The target was a carrier domain-containing protein from Streptomyces sp. CB02959.

Target sequence: MNSVEDLCGVIGGKITWGRGEDPQQLTADTPLLEMGLLDSLAIMEIISALANEHDVELPDTEVVAANFRTPKALWAVIEGLSAGARK

Starting minibinder: MSDREILEEVKSDLREYHDEVVEKGKVDKKEAKDFFEERFEKAEEINDEEALRELVEAYDELLEELEEYPELKKFRYFVRFHRSYVEELLEQ

A model of the two together, with the target as the first chain:
Amino acid sequence: MNSVEDLCGVIGGKITWGRGEDPQQLTADTPLLEMGLLDSLAIMEIISALANEHDVELPDTEVVAANFRTPKALWAVIEGLSAGARK
Amino acid sequence: MSDREILEEVKSDLREYHDEVVEKGKVDKKEAKDFFEERFEKAEEINDEEALRELVEAYDELLEELEEYPELKKFRYFVRFHRSYVEELLEQ
Repeated sequence: MNSVEDLCGVIGGKITWGRGEDPQQLTADTPLLEMGLLDSLAIMEIISALANEHDVELPDTEVVAANFRTPKALWAVIEGLSAGARK
Repeated sequence: MSDREILEEVKSDLREYHDEVVEKGKVDKKEAKDFFEERFEKAEEINDEEALRELVEAYDELLEELEEYPELKKFRYFVRFHRSYVEELLEQ
């Protein structure tokens, strides 16, 4: 996981798109929760994909709505993990 | 239904579902999503800040108890995520 664009791809893959919406249309500022694009089930799938496919384990305490409101918000959490894990 | 009656109904439902999940030792993700979303819809009808604060405390009690059940990590995620939505109802 090297960029917010990579994260947008992961998020887009778990959104239940209606009528052929394109995941590549997500931006770092897309208001995912306010637009109704994510529910708690989709969020669990994103957490699983990050852990299993990208080696990103979110701390339990970061599993809150504020961190999933936009891809940028979640990316900031992920960046914080990398900075702390550079040992 | 009054705010206090809604509060007590949601608290009772939260306790009952939590105890069921702990007894089974597993959680169905779709069932959990539906359960917490339905309770959040009821919580949105509460206007009394004290009642909302008590509801957030009810979620916190579950999170504390779930520390004893690491095998229920996914259930803990559902509780914490939906707690954060209920806490946001307190924002003016």

All structures and binding outcomes here were predicted by a model rather than measured, and experiments might show otherwise.

## Mutant 1: positions 80 and 81

Relative to the starting design, Arg80 to Asn with Phe81 to Met was predicted to disfavor complex formation. On the binder's fourth helix, Arg80 had lain against the target's Asp60, Thr61 and Val64. The shorter Asn still hydrogen-bonded to the target's backbone but lost that packing. Met81 reached the target's Val63 and Phe68 while leaving Ser40. The starting design remained the running best.

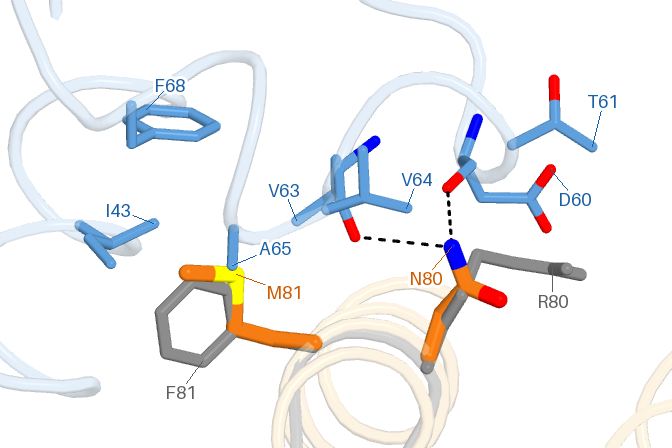
Arg80 to Asn and Phe81 to Met, with old side chains gray, new ones orange, and target residues including Ile43, Asp60 and Val64 blue. Throughout, dashed lines are the polar contacts of just the one model drawn; the text follows the consensus of the predictions, so the two can differ.

## Mutant 2: positions 76 and 82

With Arg76 to Ile and His82 to Leu, the modelled binder held the target far less firmly. Arg76 had formed a salt bridge with the target's Asp60, and His82 a hydrogen bond with its Ser40. Neither hydrocarbon side chain could supply such bonds, a plausible cause, although the mutant could not be placed reliably on the target.

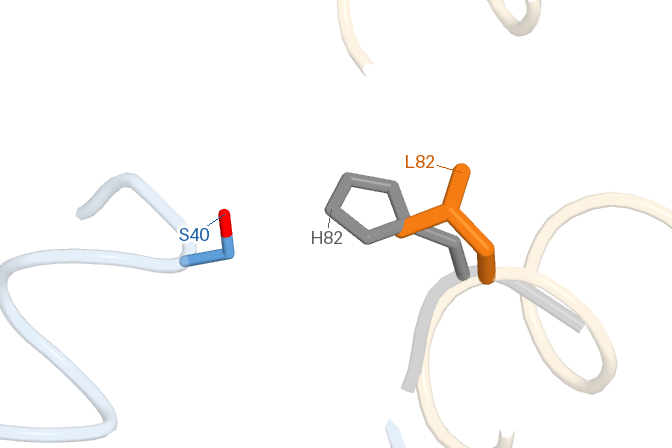
His82 to Leu beside the target's Ser40, with the mutant overlaid on the earlier design's pose.

## Mutant 3: positions 37 and 81

The binder received Glu37 to Ala and Phe81 to Met, and the predicted outcome for binding was essentially no change. Ala37, on the second helix, removed a negative charge near the target's Asp39 but made no lasting contact. Met81 sat as in mutant 1, hinting that Asn80 had caused that decline, though the mutations here might have offset each other.

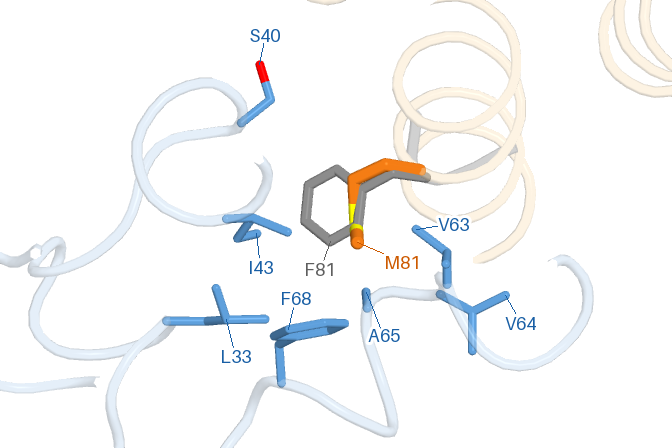
Phe81 to Met among the target's Ile43, Val63, Val64, Ala65 and Phe68.

## Mutant 4: positions 33 and 80

In this model, Lys33 to Ile with Arg80 to Ser appeared to leave the binder much worse at binding. Ile33, on the second helix, touched the target's Ser40 and Leu41 but could not replace the lysine's salt bridge to Asp39. Ser80, like Asn before it, bonded to the target's backbone without the arginine's packing. Either loss could have mattered.

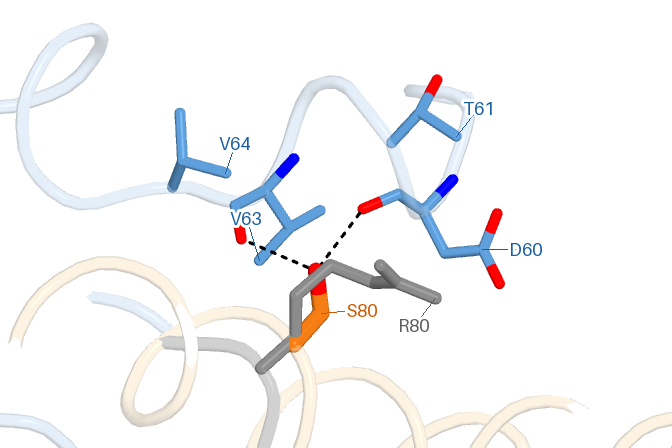
Arg80 to Ser near the target's Asp60, Thr61, Val63 and Val64.

## Mutant 5: positions 78 and 88

As far as predicted binding went, Phe78 to Gln with Glu88 to Ser was strongly detrimental. Gln78 still met the target's Met44 and hydrogen-bonded to its Ser40, but Ser88 gave up the salt bridge to the target's Arg69. The binder's Tyr77 also came off Met44. New contacts nearby apparently did not make up for the lost aromatic packing and charge pairing.

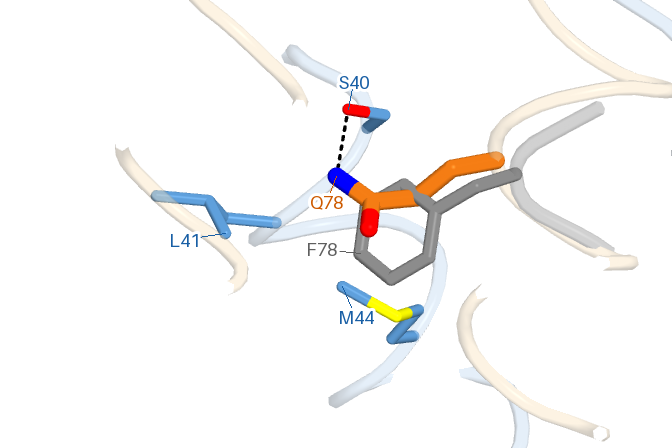
Phe78 to Gln beside the target's Ser40, Leu41 and Met44.

## Mutant 6: positions 37 and 84

Relative to the running best, Glu37 to Gln with Ser84 to Thr seemed to strongly disfavor complex formation in the model. Ser84 had rested on the target's Val64 and hydrogen-bonded to the backbone of its Ala65, while Glu37 lay near its Asp39. Threonine's extra methyl group might have been hard to accommodate, but no dependable bound structure was available to show this.

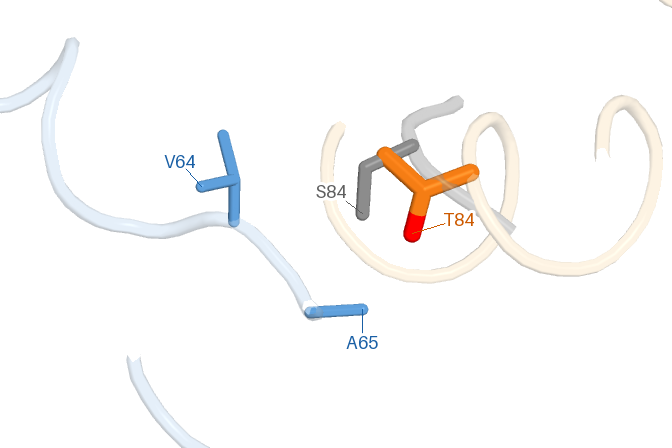
Ser84 to Thr next to the target's Val64 and Ala65.

## Mutant 7: positions 74 and 81

With Lys74 to Glu and Phe81 to Leu, the binder was predicted to hold the target more firmly. Leu81 kept the contacts with the target's Ser40, Ile43 and Val64 and exchanged Ala65 for Met44, which binder position 74 only grazed before and after. The binder's Lys29 lost its salt bridge to the target's Glu45. Leucine may have fitted this largely hydrophobic patch better, although neither mutation was tested alone. Both were carried forward in the new running best.

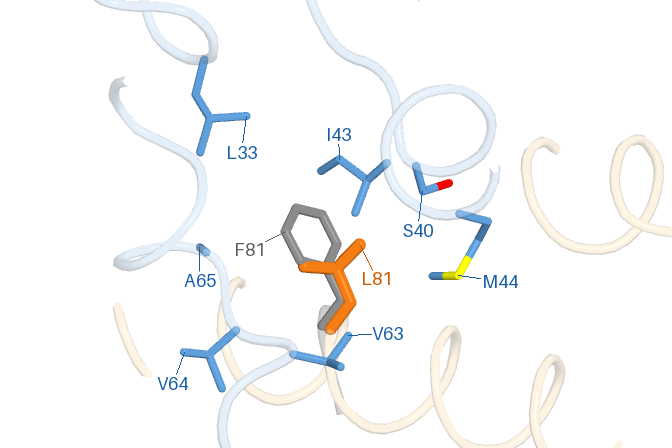
Phe81 to Leu among the target's Ser40, Ile43, Met44 and Val64.

## Mutant 8: positions 37 and 78

The mutations were Glu37 to Pro and Phe78 to Ile, and the computed outcome for binding was a steep decline. In the running best, Glu37 hydrogen-bonded to the backbone of the target's Ser40. Proline lost that bond and may have distorted the second helix. Ile78 kept the target's Met44, but both it and the binder's His82 stopped packing against Ser40.

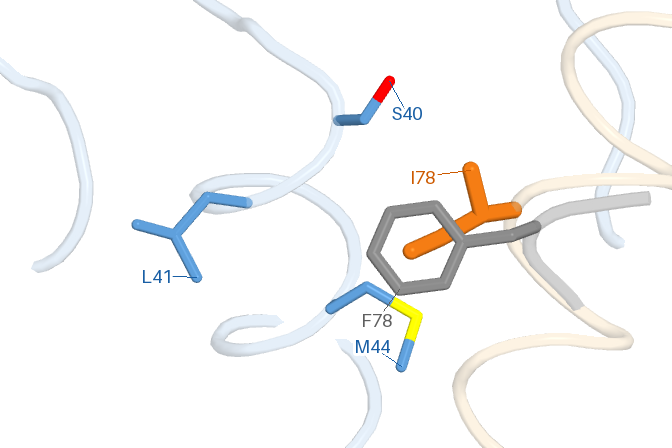
Phe78 to Ile beside the target's Ser40, Leu41 and Met44.

## Mutant 9: positions 37 and 76

In this model, Glu37 to Ser with Arg76 to Asn left the binder about as good at binding as before. Ser37 only brushed the target's Ser40, and Asn76 lost the salt bridge to its Asp60, which gained a hydrogen bond from the binder's Tyr77. That bond, or reduced repulsion near the target's Asp39, may have compensated. Neither mutation was kept.

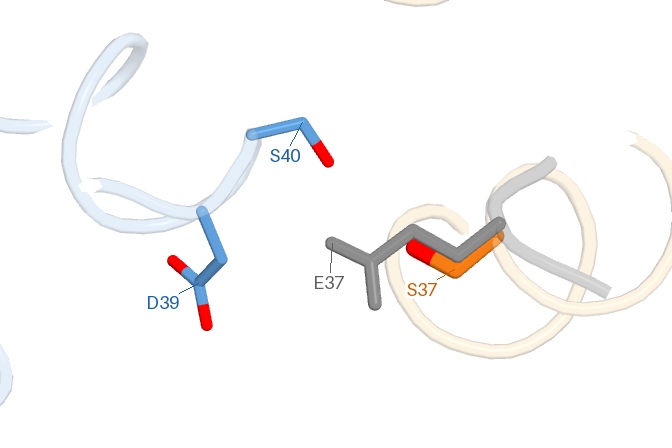
Glu37 to Ser near the target's Asp39 and Ser40.

## Mutant 10: positions 78 and 88

For predicted binding, Phe78 to Tyr with Glu88 to Gln was detrimental. Tyr78 covered the target's Ser40 and Met44 as phenylalanine had, whereas the uncharged Gln88 merely skimmed its Arg69. The missing salt bridge, also lost in mutant 5, was the more visible explanation, though a cost from the tyrosine hydroxyl could not be excluded.

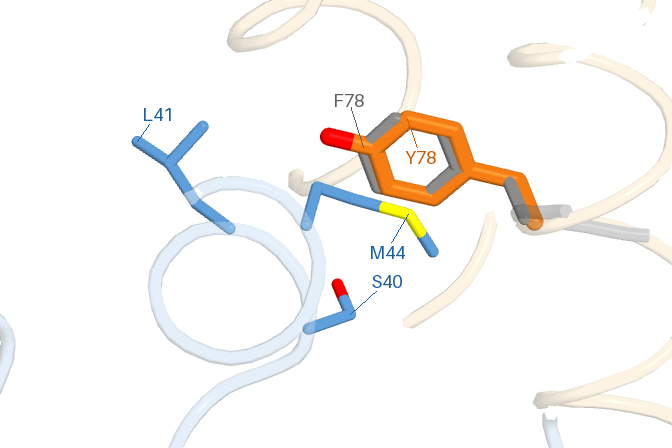
Phe78 to Tyr beside the target's Ser40, Leu41 and Met44.

## Mutant 11: positions 80 and 81

Compared with the running best, Arg80 to Tyr with Leu81 to Ile was predicted to disfavor complex formation heavily. Tyr80 still leaned on the target's Asp60 but lost the hydrogen bond to its backbone and the contact with Thr61. Ile81 traded the target's Val64 for Val63, suggesting that side-chain branching altered the fit even with hydrophobicity preserved.

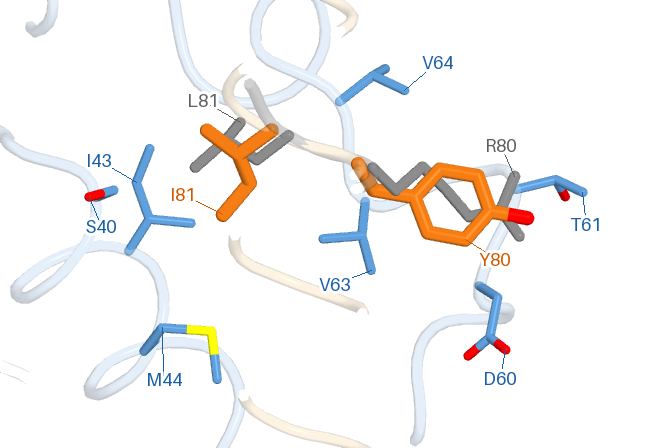
Arg80 to Tyr and Leu81 to Ile near the target's Ile43, Asp60, Val63 and Val64.

## Mutant 12: positions 33 and 84

With Lys33 to Pro and Ser84 to Thr, the modelled binder held the target much less firmly. Pro33 largely withdrew from the target's Asp39 and Leu41 and may have disrupted its own helix. Thr84 preserved the serine's contacts, but the binder's Leu81 came away from the target's Met44 and Val64. Since Thr84 had also appeared in mutant 6, proline could not take all the blame with certainty.

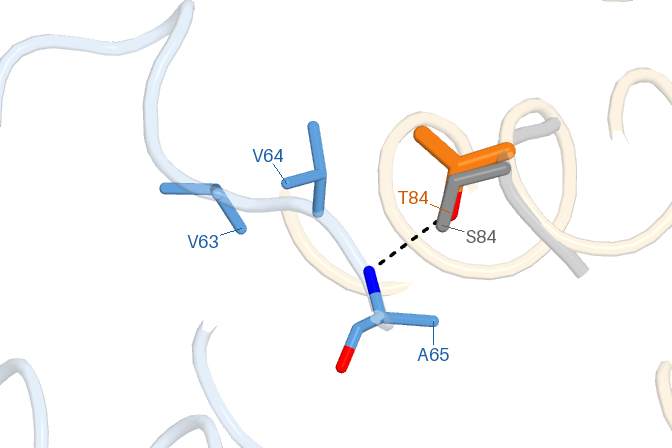
Ser84 to Thr next to the target's Val63, Val64 and Ala65.

## Mutant 13: positions 76 and 81

Arg76 to Asn and Leu81 to Val were introduced, and predicted binding declined. Asn76 again lost the salt bridge to the target's Asp60, a loss tolerated in mutant 9. Val81 reached only the target's Ile43, giving up Ser40, Met44 and Val64. The likeliest reading was that valine was too short to fill the site.

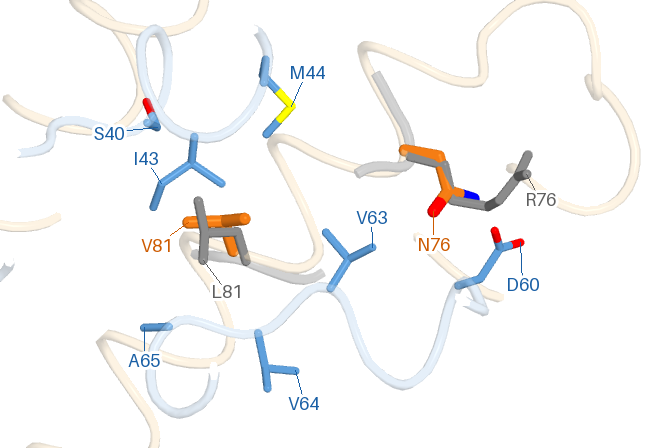
Arg76 to Asn and Leu81 to Val with the target's Ile43, Met44, Asp60 and Val64.

## Mutant 14: positions 81 and 85

In the model, Leu81 to His with Tyr85 to Ile appeared to make the binder far worse at binding. His81 gained a backbone hydrogen bond with the target's Val63 but left Ile43, Met44 and Val64, probably because a polar ring suited them poorly. Ile85 scarcely reached the target's Ala65, where tyrosine had rested, and the binder's His82 lost its hold on the target's Ser40.

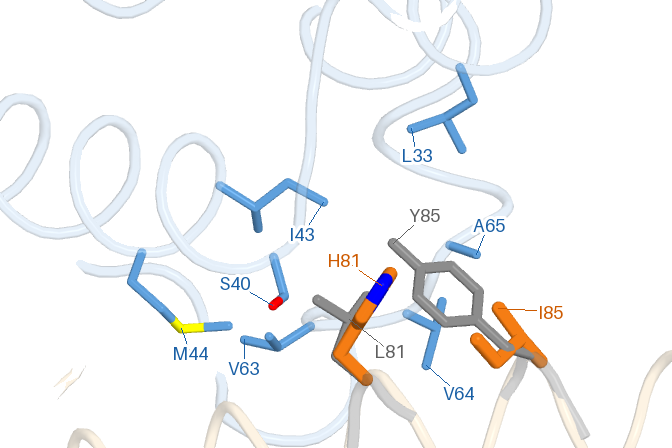
Leu81 to His and Tyr85 to Ile among the target's Ser40, Ile43, Val63 and Ala65.

## Mutant 15: positions 80 and 81

As far as computed binding went, Arg80 to Lys with Leu81 to Tyr was detrimental. Lys80 kept the positive charge but not the hydrogen bond to the backbone of the target's Asp60, so charge alone may not have sufficed. Tyr81 touched the target's Ala65 instead of Met44, returning to the pattern of the original phenylalanine.

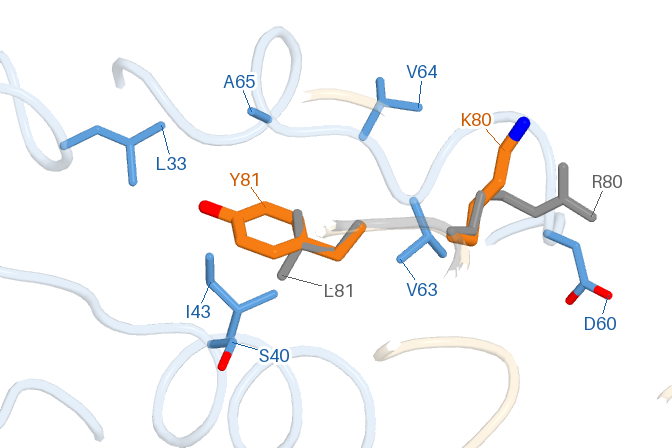
Arg80 to Lys and Leu81 to Tyr near the target's Ile43, Asp60, Val64 and Ala65.

## Mutant 16: positions 29 and 33

Relative to the running best, Lys29 to Pro with Lys33 to Arg was predicted to favor complex formation. Arg33 kept the packing against the target's Asp39 and Leu41 and formed a salt bridge with Asp39, which Lys33 had by then lost. Pro29 had little of its predecessor's contact with Leu41, while the binder's Glu74 settled onto the target's Met44. The restored salt bridge was a plausible cause, though the proline's share was unknown. This mutant became the running best.

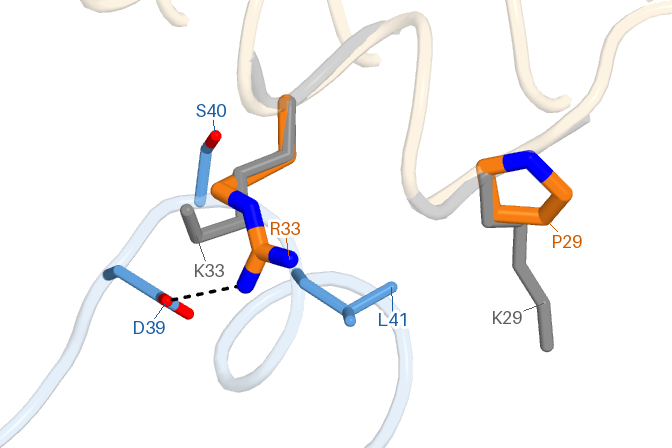
Lys29 to Pro and Lys33 to Arg beside the target's Asp39, Ser40 and Leu41.

## Mutant 17: positions 33 and 82

With Arg33 to Val and His82 to Tyr, the binder's predicted hold on the target was far weaker. Val33 retained only the target's Leu41, losing both packing and charge pairing with Asp39. Tyr82 still hydrogen-bonded to the target's Ser40, but the binder's Glu37 no longer did. The thinning of this polar network probably contributed.

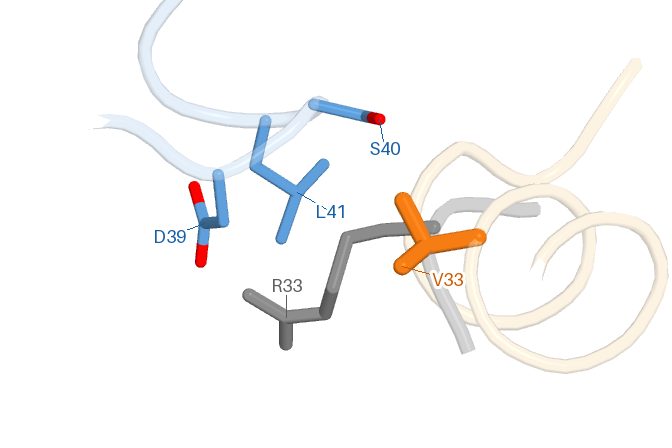
Arg33 to Val beside the target's Asp39, Ser40 and Leu41.

## Mutant 18: positions 58 and 85

The binder received Ala58 to Val and Tyr85 to Met, with no appreciable change in predicted binding. Position 58, on the third helix, made no persistent target contact either way. Met85 had little of the tyrosine's contact with the target's Ala65, but the binder's Leu81 gained contact there, perhaps compensating. Neither mutation was kept.

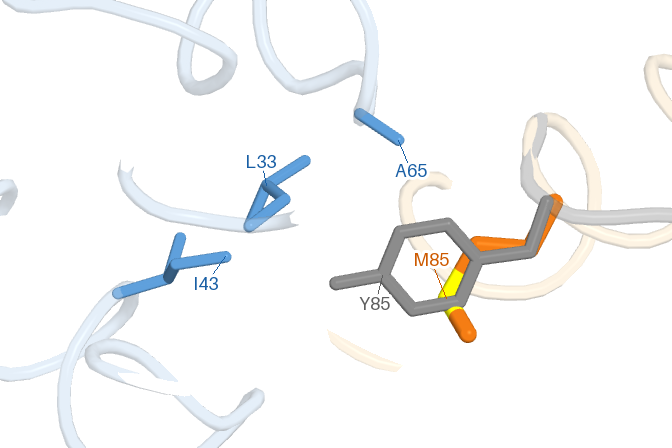
Tyr85 to Met with the target's Leu33, Ile43 and Ala65.

## The resulting design

The best design overall was mutant 16, which carried Lys29 to Pro, Lys33 to Arg, Lys74 to Glu and Phe81 to Leu. It was predicted to bind far better than the starting design, with a confidently modelled interface.

Final sequence: MSDREILEEVKSDLREYHDEVVEKGKVDPKEARDFFEERFEKAEEINDEEALRELVEAYDELLEELEEYPELKEFRYFVRLHRSYVEELLEQ

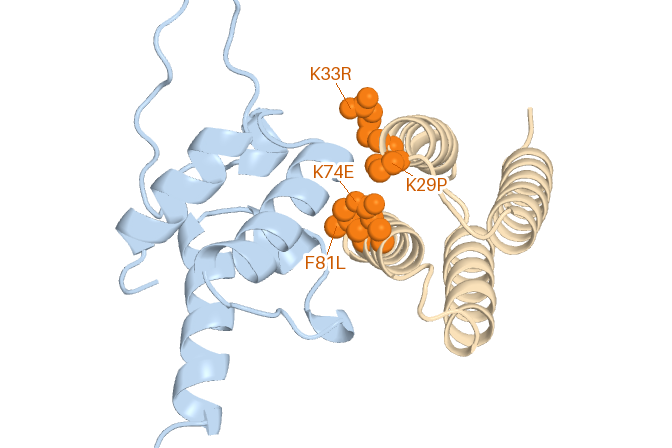
The whole final complex, with the target pale blue, the binder pale orange and side chains that differ from the start as orange spheres.

The predictions favored a hydrophobic center on the binder's fourth helix, where Tyr77, Phe78 and Leu81 covered the target's Ile43, Met44, Ile47, Val63 and Val64. Around it they favored polar side chains matched to target partners: Arg33 for Asp39, His82 for Ser40, Arg80 for the Asp60 backbone, a small Ser84 for the Ala65 backbone, and Glu88 for Arg69. Binder positions 37, 58, 76 and 85 tolerated some substitutions.

Because mutations came in pairs, these single-position preferences remained inferences. Within that limit, the predictions favored avoiding short, beta-branched, polar or aromatic replacements for the binder's Leu81, uncharged residues at 33 and 88, proline at 33 or 37, threonine at 84, and the replacements tried for Phe78, Arg80 and His82.